The target is a DRBM domain-containing protein from leotiomyceta, possibly just one domain of it.

Target sequence: MAYKSSSSSSSKQAAPATPWQDRLKQTCRELQVQEPTFQLVSDRRGGRTAWSSKVTVYGTELSARFWYDGKNTNNAKEDAAEVALTWLNSGASSPSTSRGGW

Starting nanobody, numbered sequentially along the chain: EVQLVESGGGLVQPGGSLRLSCAASDYPLSRWNVGWYRQAPGKGREFVAAILVNGLTQYADSVKGRFTISRDNSKNTVYLQMNSLRAEDTAVYYCAAWDLLVPGLDYWGQGTQVTVSS

The two are predicted to dock like this:
Amino acid sequence: MAYKSSSSSSSKQAAPATPWQDRLKQTCRELQVQEPTFQLVSDRRGGRTAWSSKVTVYGTELSARFWYDGKNTNNAKEDAAEVALTWLNSGASSPSTSRGGW
Amino acid sequence: EVQLVESGGGLVQPGGSLRLSCAASDYPLSRWNVGWYRQAPGKGREFVAAILVNGLTQYADSVKGRFTISRDNSKNTVYLQMNSLRAEDTAVYYCAAWDLLVPGLDYWGQGTQVTVSS
Repeated sequence: MAYKSSSSSSSKQAAPATPWQDRLKQTCRELQVQEPTFQLVSDRRGGRTAWSSKVTVYGTELSARFWYDGKNTNNAKEDAAEVALTWLNSGASSPSTSRGGW
Repeated sequence: EVQLVESGGGLVQPGGSLRLSCAASDYPLSRWNVGWYRQAPGKGREFVAAILVNGLTQYADSVKGRFTISRDNSKNTVYLQMNSLRAEDTAVYYCAAWDLLVPGLDYWGQGTQVTVSS
């Protein structure tokens, strides 16, 4: 049997990478708090729709720093998750400044 | 190398109190998330309490209302005040410090024994 690891379905390998979302969820599980809740938000600009995300963690709502096109809404959630982890890991509010894009 | 040193463990009767200390040299604990974990003989290590850099605290359900975690930056020390102790709290208690933005970066103390027995 030359191909050994074929028991997995191919659709699982197509899932987008979510390192920040996964880390935030794991942190919440390890601390025994409610899992984070994400909310996509949209805005229409010049005939195109831009997407961002909010996340609620520890009862606090935080917003992603940037806006993304509709093919990249996972990036909006990743942005929000990174903001939340930074907030948990700092003694101050998240940075307010952004130049667009990551 | 970061060294975390726990102290304050001992033998105590049920209903009694102890205060554990976790001190560090050479690094400001104020910049680290700090937590307490415990391990009873033959059991896995379990979460007890944490104080995050942003000031949030969290407790395992089994200790809520009895244990209080706090931070004293002037002494570079994190405390666990344990009240209303029960036999089931008997364990080795470990202090840990970690960074949420760097996976796998954590430091652990050697542990301090807490024994609750009549």

None of these binders has been made or tested, so every structure and outcome is a prediction.

What happens if the binder takes alanine in place of Val53 and glutamate in place of Pro103? Val53, in CDR2, rests against target Asn89 and Ser90, and Pro103, in CDR3, against target Arg23.

Prediction: The calculation favors the pair, which becomes the template. Ala53 still touches Asn89, and Glu103 forms a salt bridge with Arg23. Pairing opposite charges plausibly helps, though neither change is tried alone.

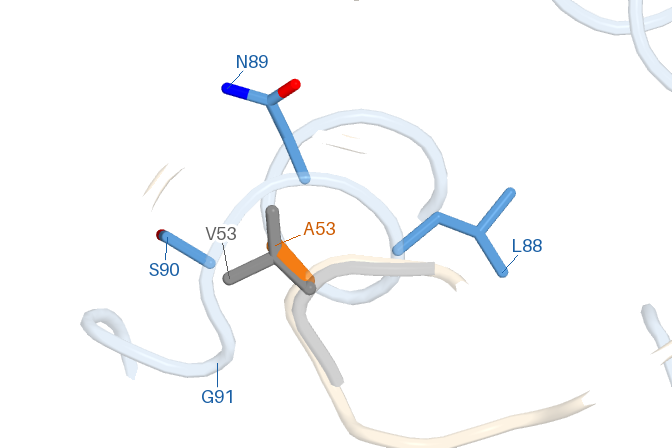
Alanine in place of Val53 near target Asn89 and Ser90, with old side chains gray, new ones orange and target residues blue. In every panel, a dashed line is a polar contact in that particular model; the discussion ignores those that don't recur across predictions.

How does the template fare with valine in place of Trp32 and phenylalanine in place of Gln58? Trp32, in CDR1, has no lasting target contact. Gln58, in CDR2, touches target Leu31 and Val33 and hydrogen-bonds to the Leu31 backbone.

Prediction: This step is favored, and both changes join the template. Val32 makes no steady contact, while Phe58 touches target Leu31, Val33 and Tyr58. An aromatic ring probably suits this hydrophobic patch, although Val32 could contribute indirectly.

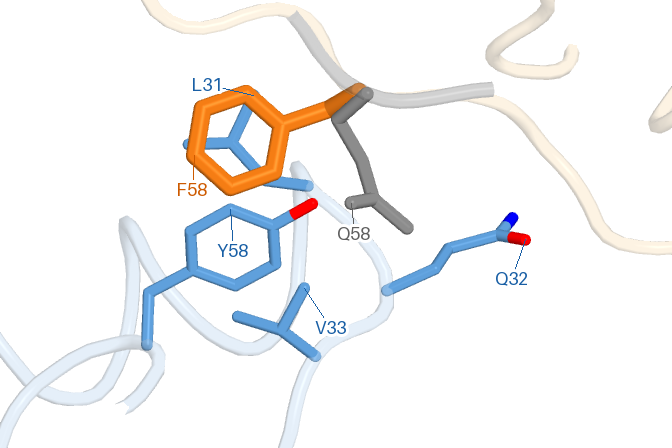
Phenylalanine in place of Gln58 beside target Leu31, Val33 and Tyr58.

What about asparagine in place of Asp99 and alanine in place of Glu103? In CDR3, Asp99 hydrogen-bonds to target Asn89, and Glu103 pairs with target Arg23.

Prediction: The calculation is about neutral, so the template stays. The binder shifts, Asn99 keeps the hydrogen bond, and Ala103 only grazes Arg23. The salt bridge may be dispensable, or its loss offset elsewhere.

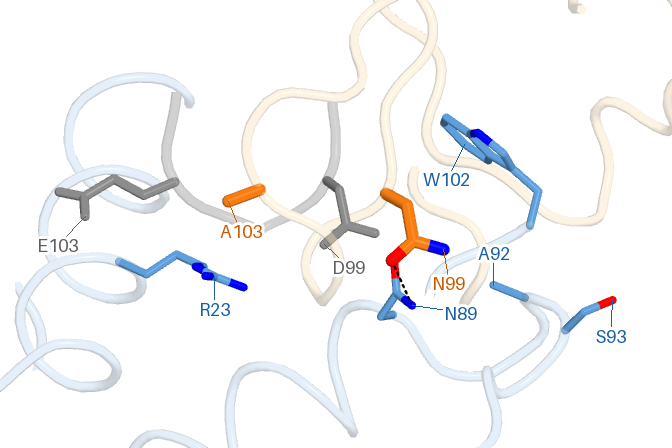
Asparagine in place of Asp99 and alanine in place of Glu103, with target Arg23 and Asn89.

What follows from tyrosine in place of Phe58, asparagine in place of Asp99 and histidine in place of Leu101? Phe58 covers the hydrophobic patch and Asp99 bonds to target Asn89. Leu101, in CDR3, lies against target Trp20, Leu85, Thr86 and Asn89, and its backbone bonds to target Arg23.

Prediction: The trio is strongly disfavored, and no reliable binding arrangement emerges. Asn99 is tolerated in the previous step, so suspicion falls on the other two, which bring polar groups to largely nonpolar surfaces.

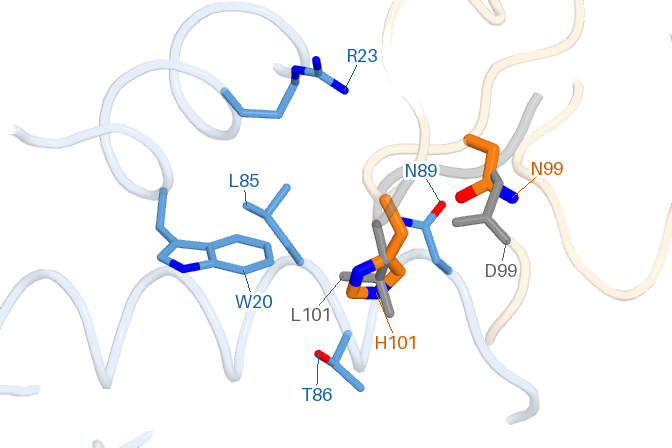
Histidine in place of Leu101 and asparagine in place of Asp99, near target Trp20, Leu85 and Asn89.

Suppose asparagine in place of Asp99 comes with glutamate in place of Val102? Asp99 bonds to target Asn89, while Val102, in CDR3, just brushes target Arg23.

Prediction: The step is neither favored nor disfavored, and the template stands. The binder shifts, Asn99 adds a hydrogen bond to the target's Ser93 backbone, and Glu102 bonds to target Ser94. Contacts lost by binder Ala53 and Asn54 may cancel these gains.

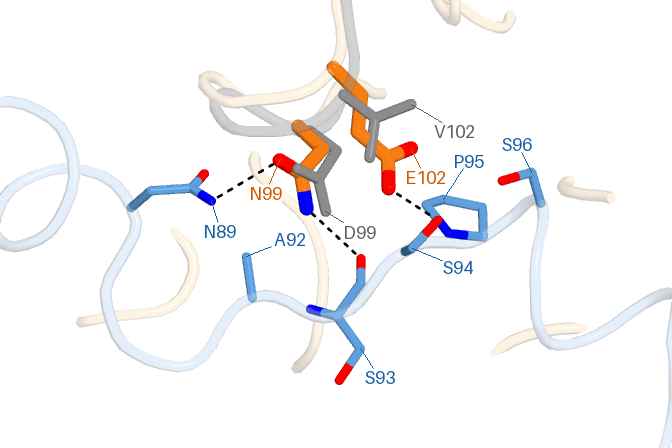
Asparagine in place of Asp99 and glutamate in place of Val102, overlaid near target Asn89, Ser93 and Ser94.

What is the effect of asparagine in place of Arg31 and leucine in place of Asn54? Arg31, in CDR1, has no stable contact. Asn54, in CDR2, nestles against target Trp87 and Leu88, hydrogen-bonding to both backbones.

Prediction: The calculation strongly disfavors this pair. Asn31 skims target Asn89, and Leu54 touches target Trp87 and Gly91 without those hydrogen bonds. Backbone groups exposed at a helix end probably need a polar partner.

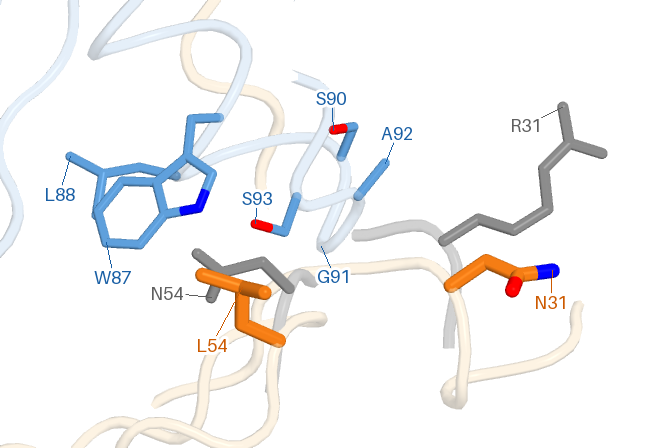
Leucine in place of Asn54 and asparagine in place of Arg31, near target Trp87, Leu88 and Gly91.

How about glutamine in place of Asn33 and aspartate in place of Asn54? Asn33, in CDR1, hydrogen-bonds to target Asn89, and Asn54 to the helix end.

Prediction: These changes are heavily disfavored, leaving no dependable model of the complex. Aspartate cannot donate a side-chain hydrogen bond to backbone carbonyls, and glutamine may be too long; either could be responsible.

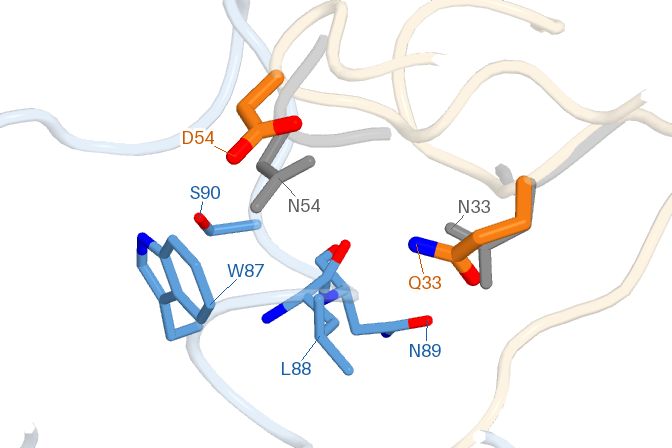
Aspartate in place of Asn54 and glutamine in place of Asn33, overlaid near target Trp87, Leu88 and Asn89.

What comes of asparagine in place of Leu52 and arginine in place of Leu100? Leu52, in CDR2, touches target Leu31 and Leu88. Leu100, in CDR3, sits among target Thr27, Leu85, Leu88 and Asn89, its backbone bonding to Arg23 and Asn89.

Prediction: The step is strongly disfavored, with no trustworthy placement of the binder. Polar and charged side chains are probably ill suited to these leucine-rich surroundings.

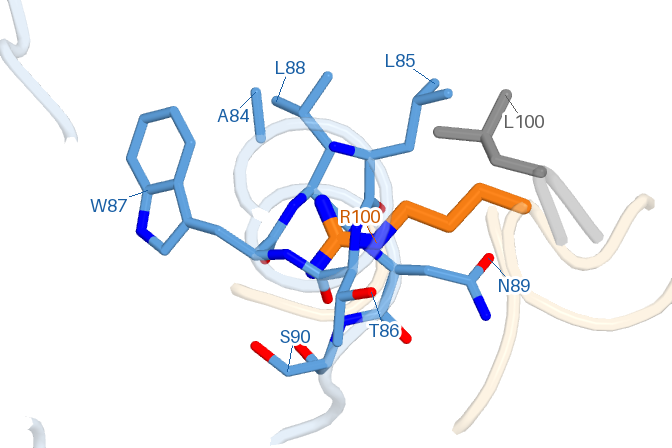
Arginine in place of Leu100, overlaid near target Leu85, Leu88 and Asn89.

How does CDR3 respond to glycine in place of Asp99, valine in place of Leu100 and phenylalanine in place of Leu101? Asp99 bonds to target Asn89, and the leucines lie against the target helices bearing Thr27 and Leu85.

Prediction: The calculation disfavors this by a wide margin. The binder shifts, Gly99 and Val100 make only glancing contacts, and Phe101 moves to target Thr27. Hydrophobicity without the matching shape seems insufficient.

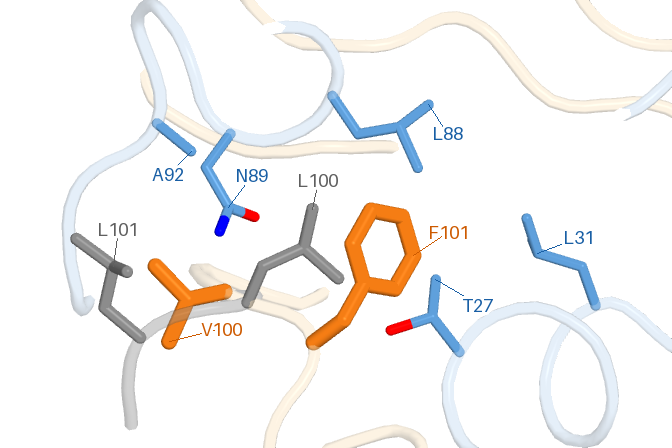
Valine in place of Leu100 and phenylalanine in place of Leu101, overlaid near target Thr27 and Asn89.

And valine in place of Leu100 with lysine in place of Leu101? Both leucines touch target Leu85 and Asn89, and Leu100 also reaches target Leu88.

Prediction: The pair is strongly disfavored. Val100 loses Leu88 and Asn89, and Lys101 loses Asn89 despite gaining a hydrogen bond to target Thr86. Valine may be too short, and lysine puts charge beside a hydrophobic surface.

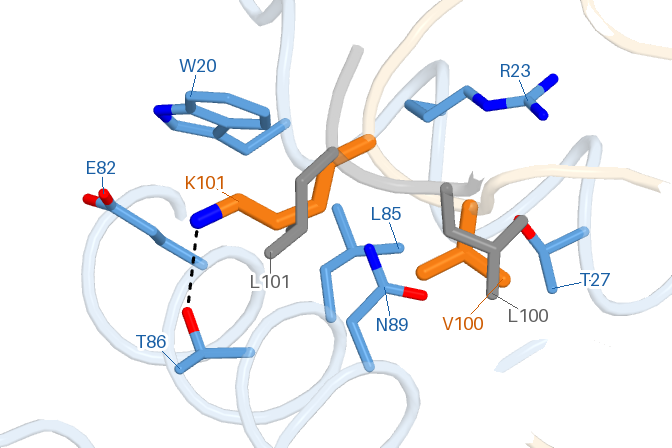
Valine in place of Leu100 and lysine in place of Leu101, near target Leu85, Thr86 and Asn89.

What happens with valine in place of Phe58 and isoleucine in place of Leu101? Phe58 touches target Leu31, Val33 and Tyr58, and Leu101 touches target Trp20, Leu85, Thr86 and Asn89.

Prediction: The calculation disfavors the step. Val58 keeps the same partners, while Ile101 loses Thr86. A smaller side chain at 58 and different branching at 101 may both fit less snugly.

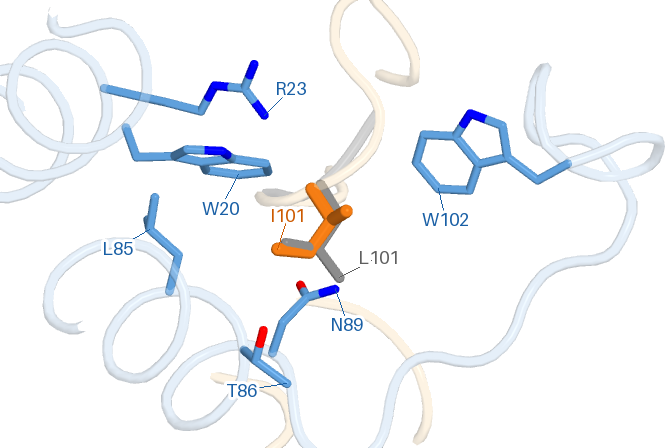
Isoleucine in place of Leu101, overlaid near target Trp20, Leu85 and Thr86.

What of glutamine in place of Asp99 and tyrosine in place of Leu101? Asp99 bonds to target Asn89, and Leu101 lies against target Trp20 and Leu85.

Prediction: This is heavily disfavored, and the binder finds no convincing position. Both replacements are larger and may crowd the site.

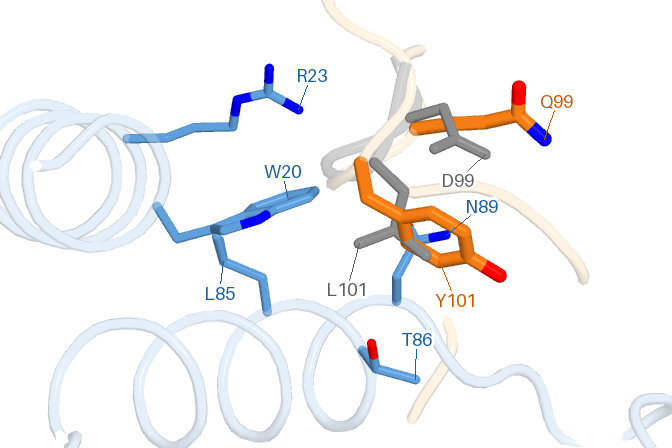
Tyrosine in place of Leu101 and glutamine in place of Asp99, overlaid near target Trp20, Leu85 and Asn89.

How does isoleucine in place of both Leu52 and Leu100 fare? Leu52 touches target Leu31 and Leu88, and Leu100 touches target Thr27, Leu85, Leu88 and Asn89.

Prediction: The swap is disfavored. The binder shifts, Ile52 loses Leu31, and Ile100 loses Leu85 and its backbone bond to target Arg23. With size unchanged, branching nearer the backbone is the likely cause.

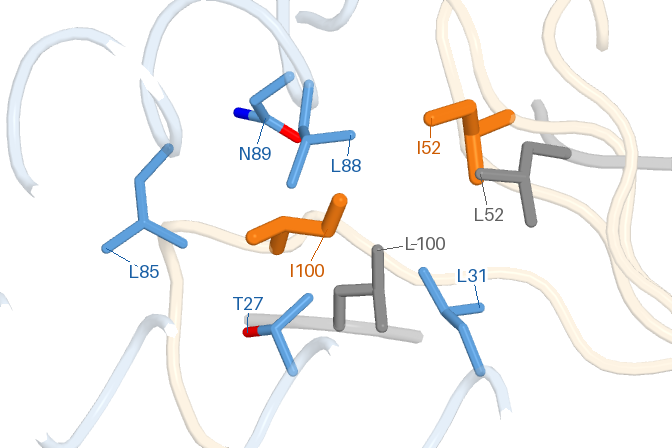
Isoleucine in place of Leu100 and Leu52, near target Leu31, Leu85 and Leu88.

What results from tyrosine in place of Ser30 and isoleucine in place of both Leu56 and Phe58? Ser30, in CDR1, has no steady contact. Leu56, in CDR2, touches target Tyr58 and Trp87, and Phe58 covers the hydrophobic patch.

Prediction: The calculation strongly disfavors the set. Both isoleucines keep the old partners and Tyr30 gains none, so the contacts leave this unexplained.

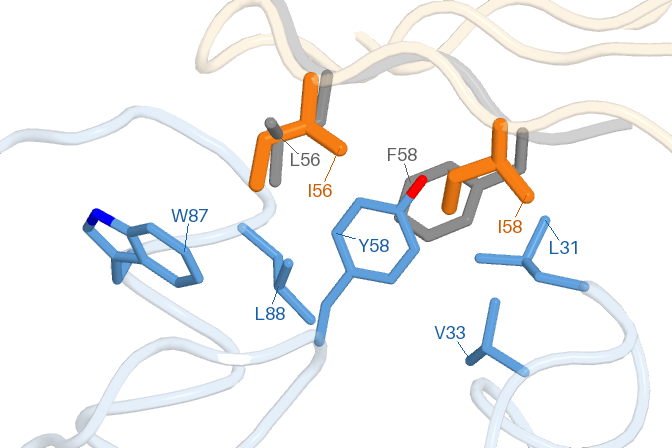
Isoleucine in place of Phe58 and Leu56, near target Leu31, Val33, Tyr58 and Trp87.

What about phenylalanine in place of Trp98, asparagine in place of Asp99 and glutamate in place of Val102? In CDR3, Trp98 has no lasting contact, Asp99 bonds to target Asn89, and Val102 brushes target Arg23.

Prediction: The trio is favored and becomes the template. The binder shifts, Asn99 bonds to target Asn89 and the Ser93 backbone, and Glu102 to target Ser94. Binder Val2 and Tyr27 reach target Pro95. Without Phe98 the other two changes are neutral, so it tips the balance. Having no steady target contact, it perhaps acts by reshaping CDR3.

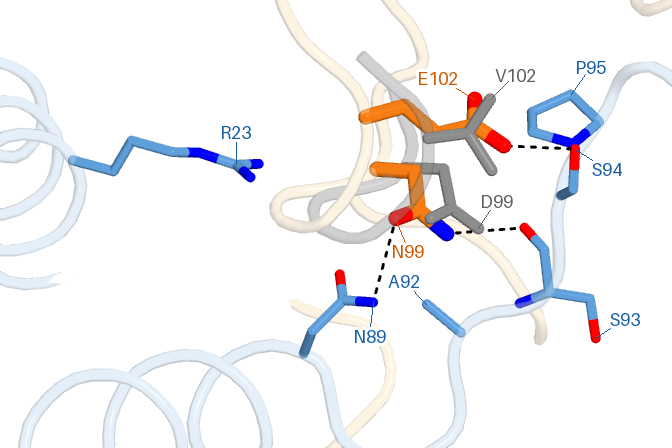
Asparagine in place of Asp99 and glutamate in place of Val102, overlaid near target Ser93, Ser94 and Pro95.

How does this template take lysine in place of Pro28 and asparagine in place of Ala53? Pro28, in CDR1, makes no stable contact, while Ala53 now touches target Gly91 and Ala92.

Prediction: The calculation disfavors the pair. Lys28 stays clear of the target, and Asn53 bonds to the backbones of target Asn89 and Ser90. The binder shifts, however, and its Val2 and Tyr27 lose target Pro95, which may outweigh the new bonds.

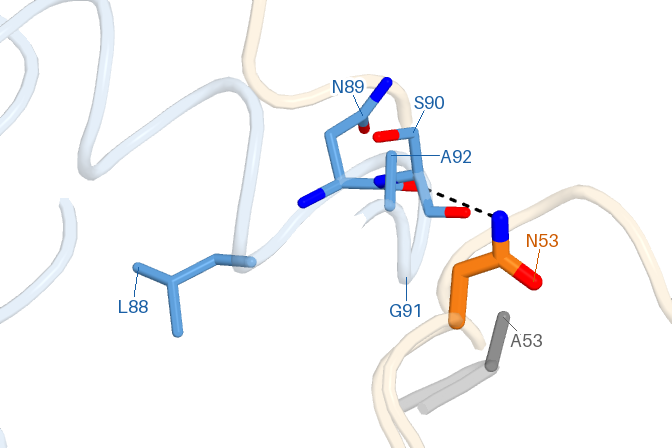
Asparagine in place of Ala53 near target Asn89, Ser90, Gly91 and Ala92.

What happens with leucine in place of Phe58 and lysine in place of Tyr107? Phe58 touches target Leu31, Val33 and Tyr58, and Tyr107, in CDR3, rests on target Pro95.

Prediction: The step is strongly disfavored. Leu58 loses Val33, and Lys107 has no steady contact. Both sites may prefer a ring's broad face.

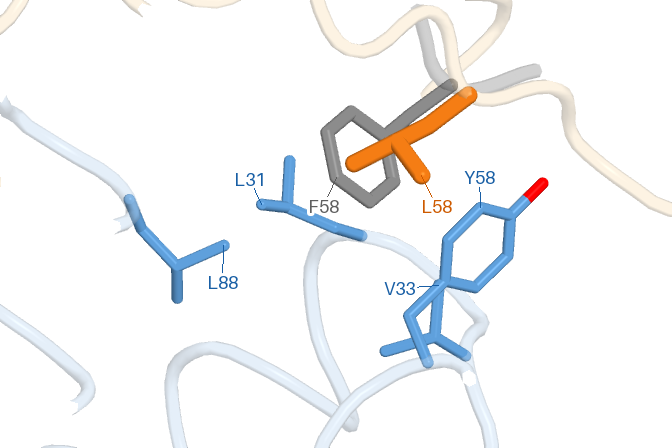
Leucine in place of Phe58 near target Leu31, Val33 and Tyr58.

The best design is therefore the template carrying Val32, Ala53, Phe58, Phe98, Asn99, Glu102 and Glu103. The calculation strongly favors it over the start and models its interface with confidence.

Final sequence: EVQLVESGGGLVQPGGSLRLSCAASDYPLSRVNVGWYRQAPGKGREFVAAILANGLTFYADSVKGRFTISRDNSKNTVYLQMNSLRAEDTAVYYCAAFNLLEEGLDYWGQGTQVTVSS

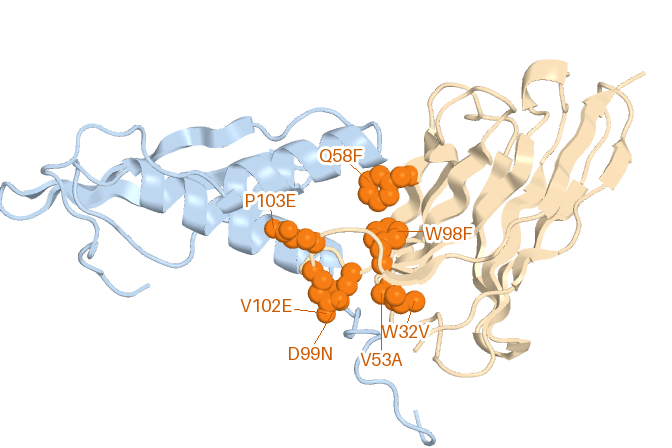
The final complex, with the target pale blue, the binder pale orange and changed side chains as orange spheres.

For this target, the predictions favor leucines at binder positions 100 and 101, against the helices bearing target Trp20, Thr27 and Leu85. They favor leucines at 52 and 56 and phenylalanine at 58 for the hydrophobic surface formed by target Leu31, Val33, Tyr58, Trp87 and Leu88. Binder asparagines at 33, 54 and 99 supply hydrogen bonds around target Asn89 and its helix end. Along the following target loop, the favored binder offers a small Ala53, Glu102 for Ser94, and Tyr27 and Tyr107 for Pro95, with Phe98 apparently helping indirectly.

Since changes always come in groups, individual blame is uncertain. Still, the predictions argue against polar, charged, bulky or differently branched replacements for the leucines, against aliphatic residues at 58, and against giving up Asn54.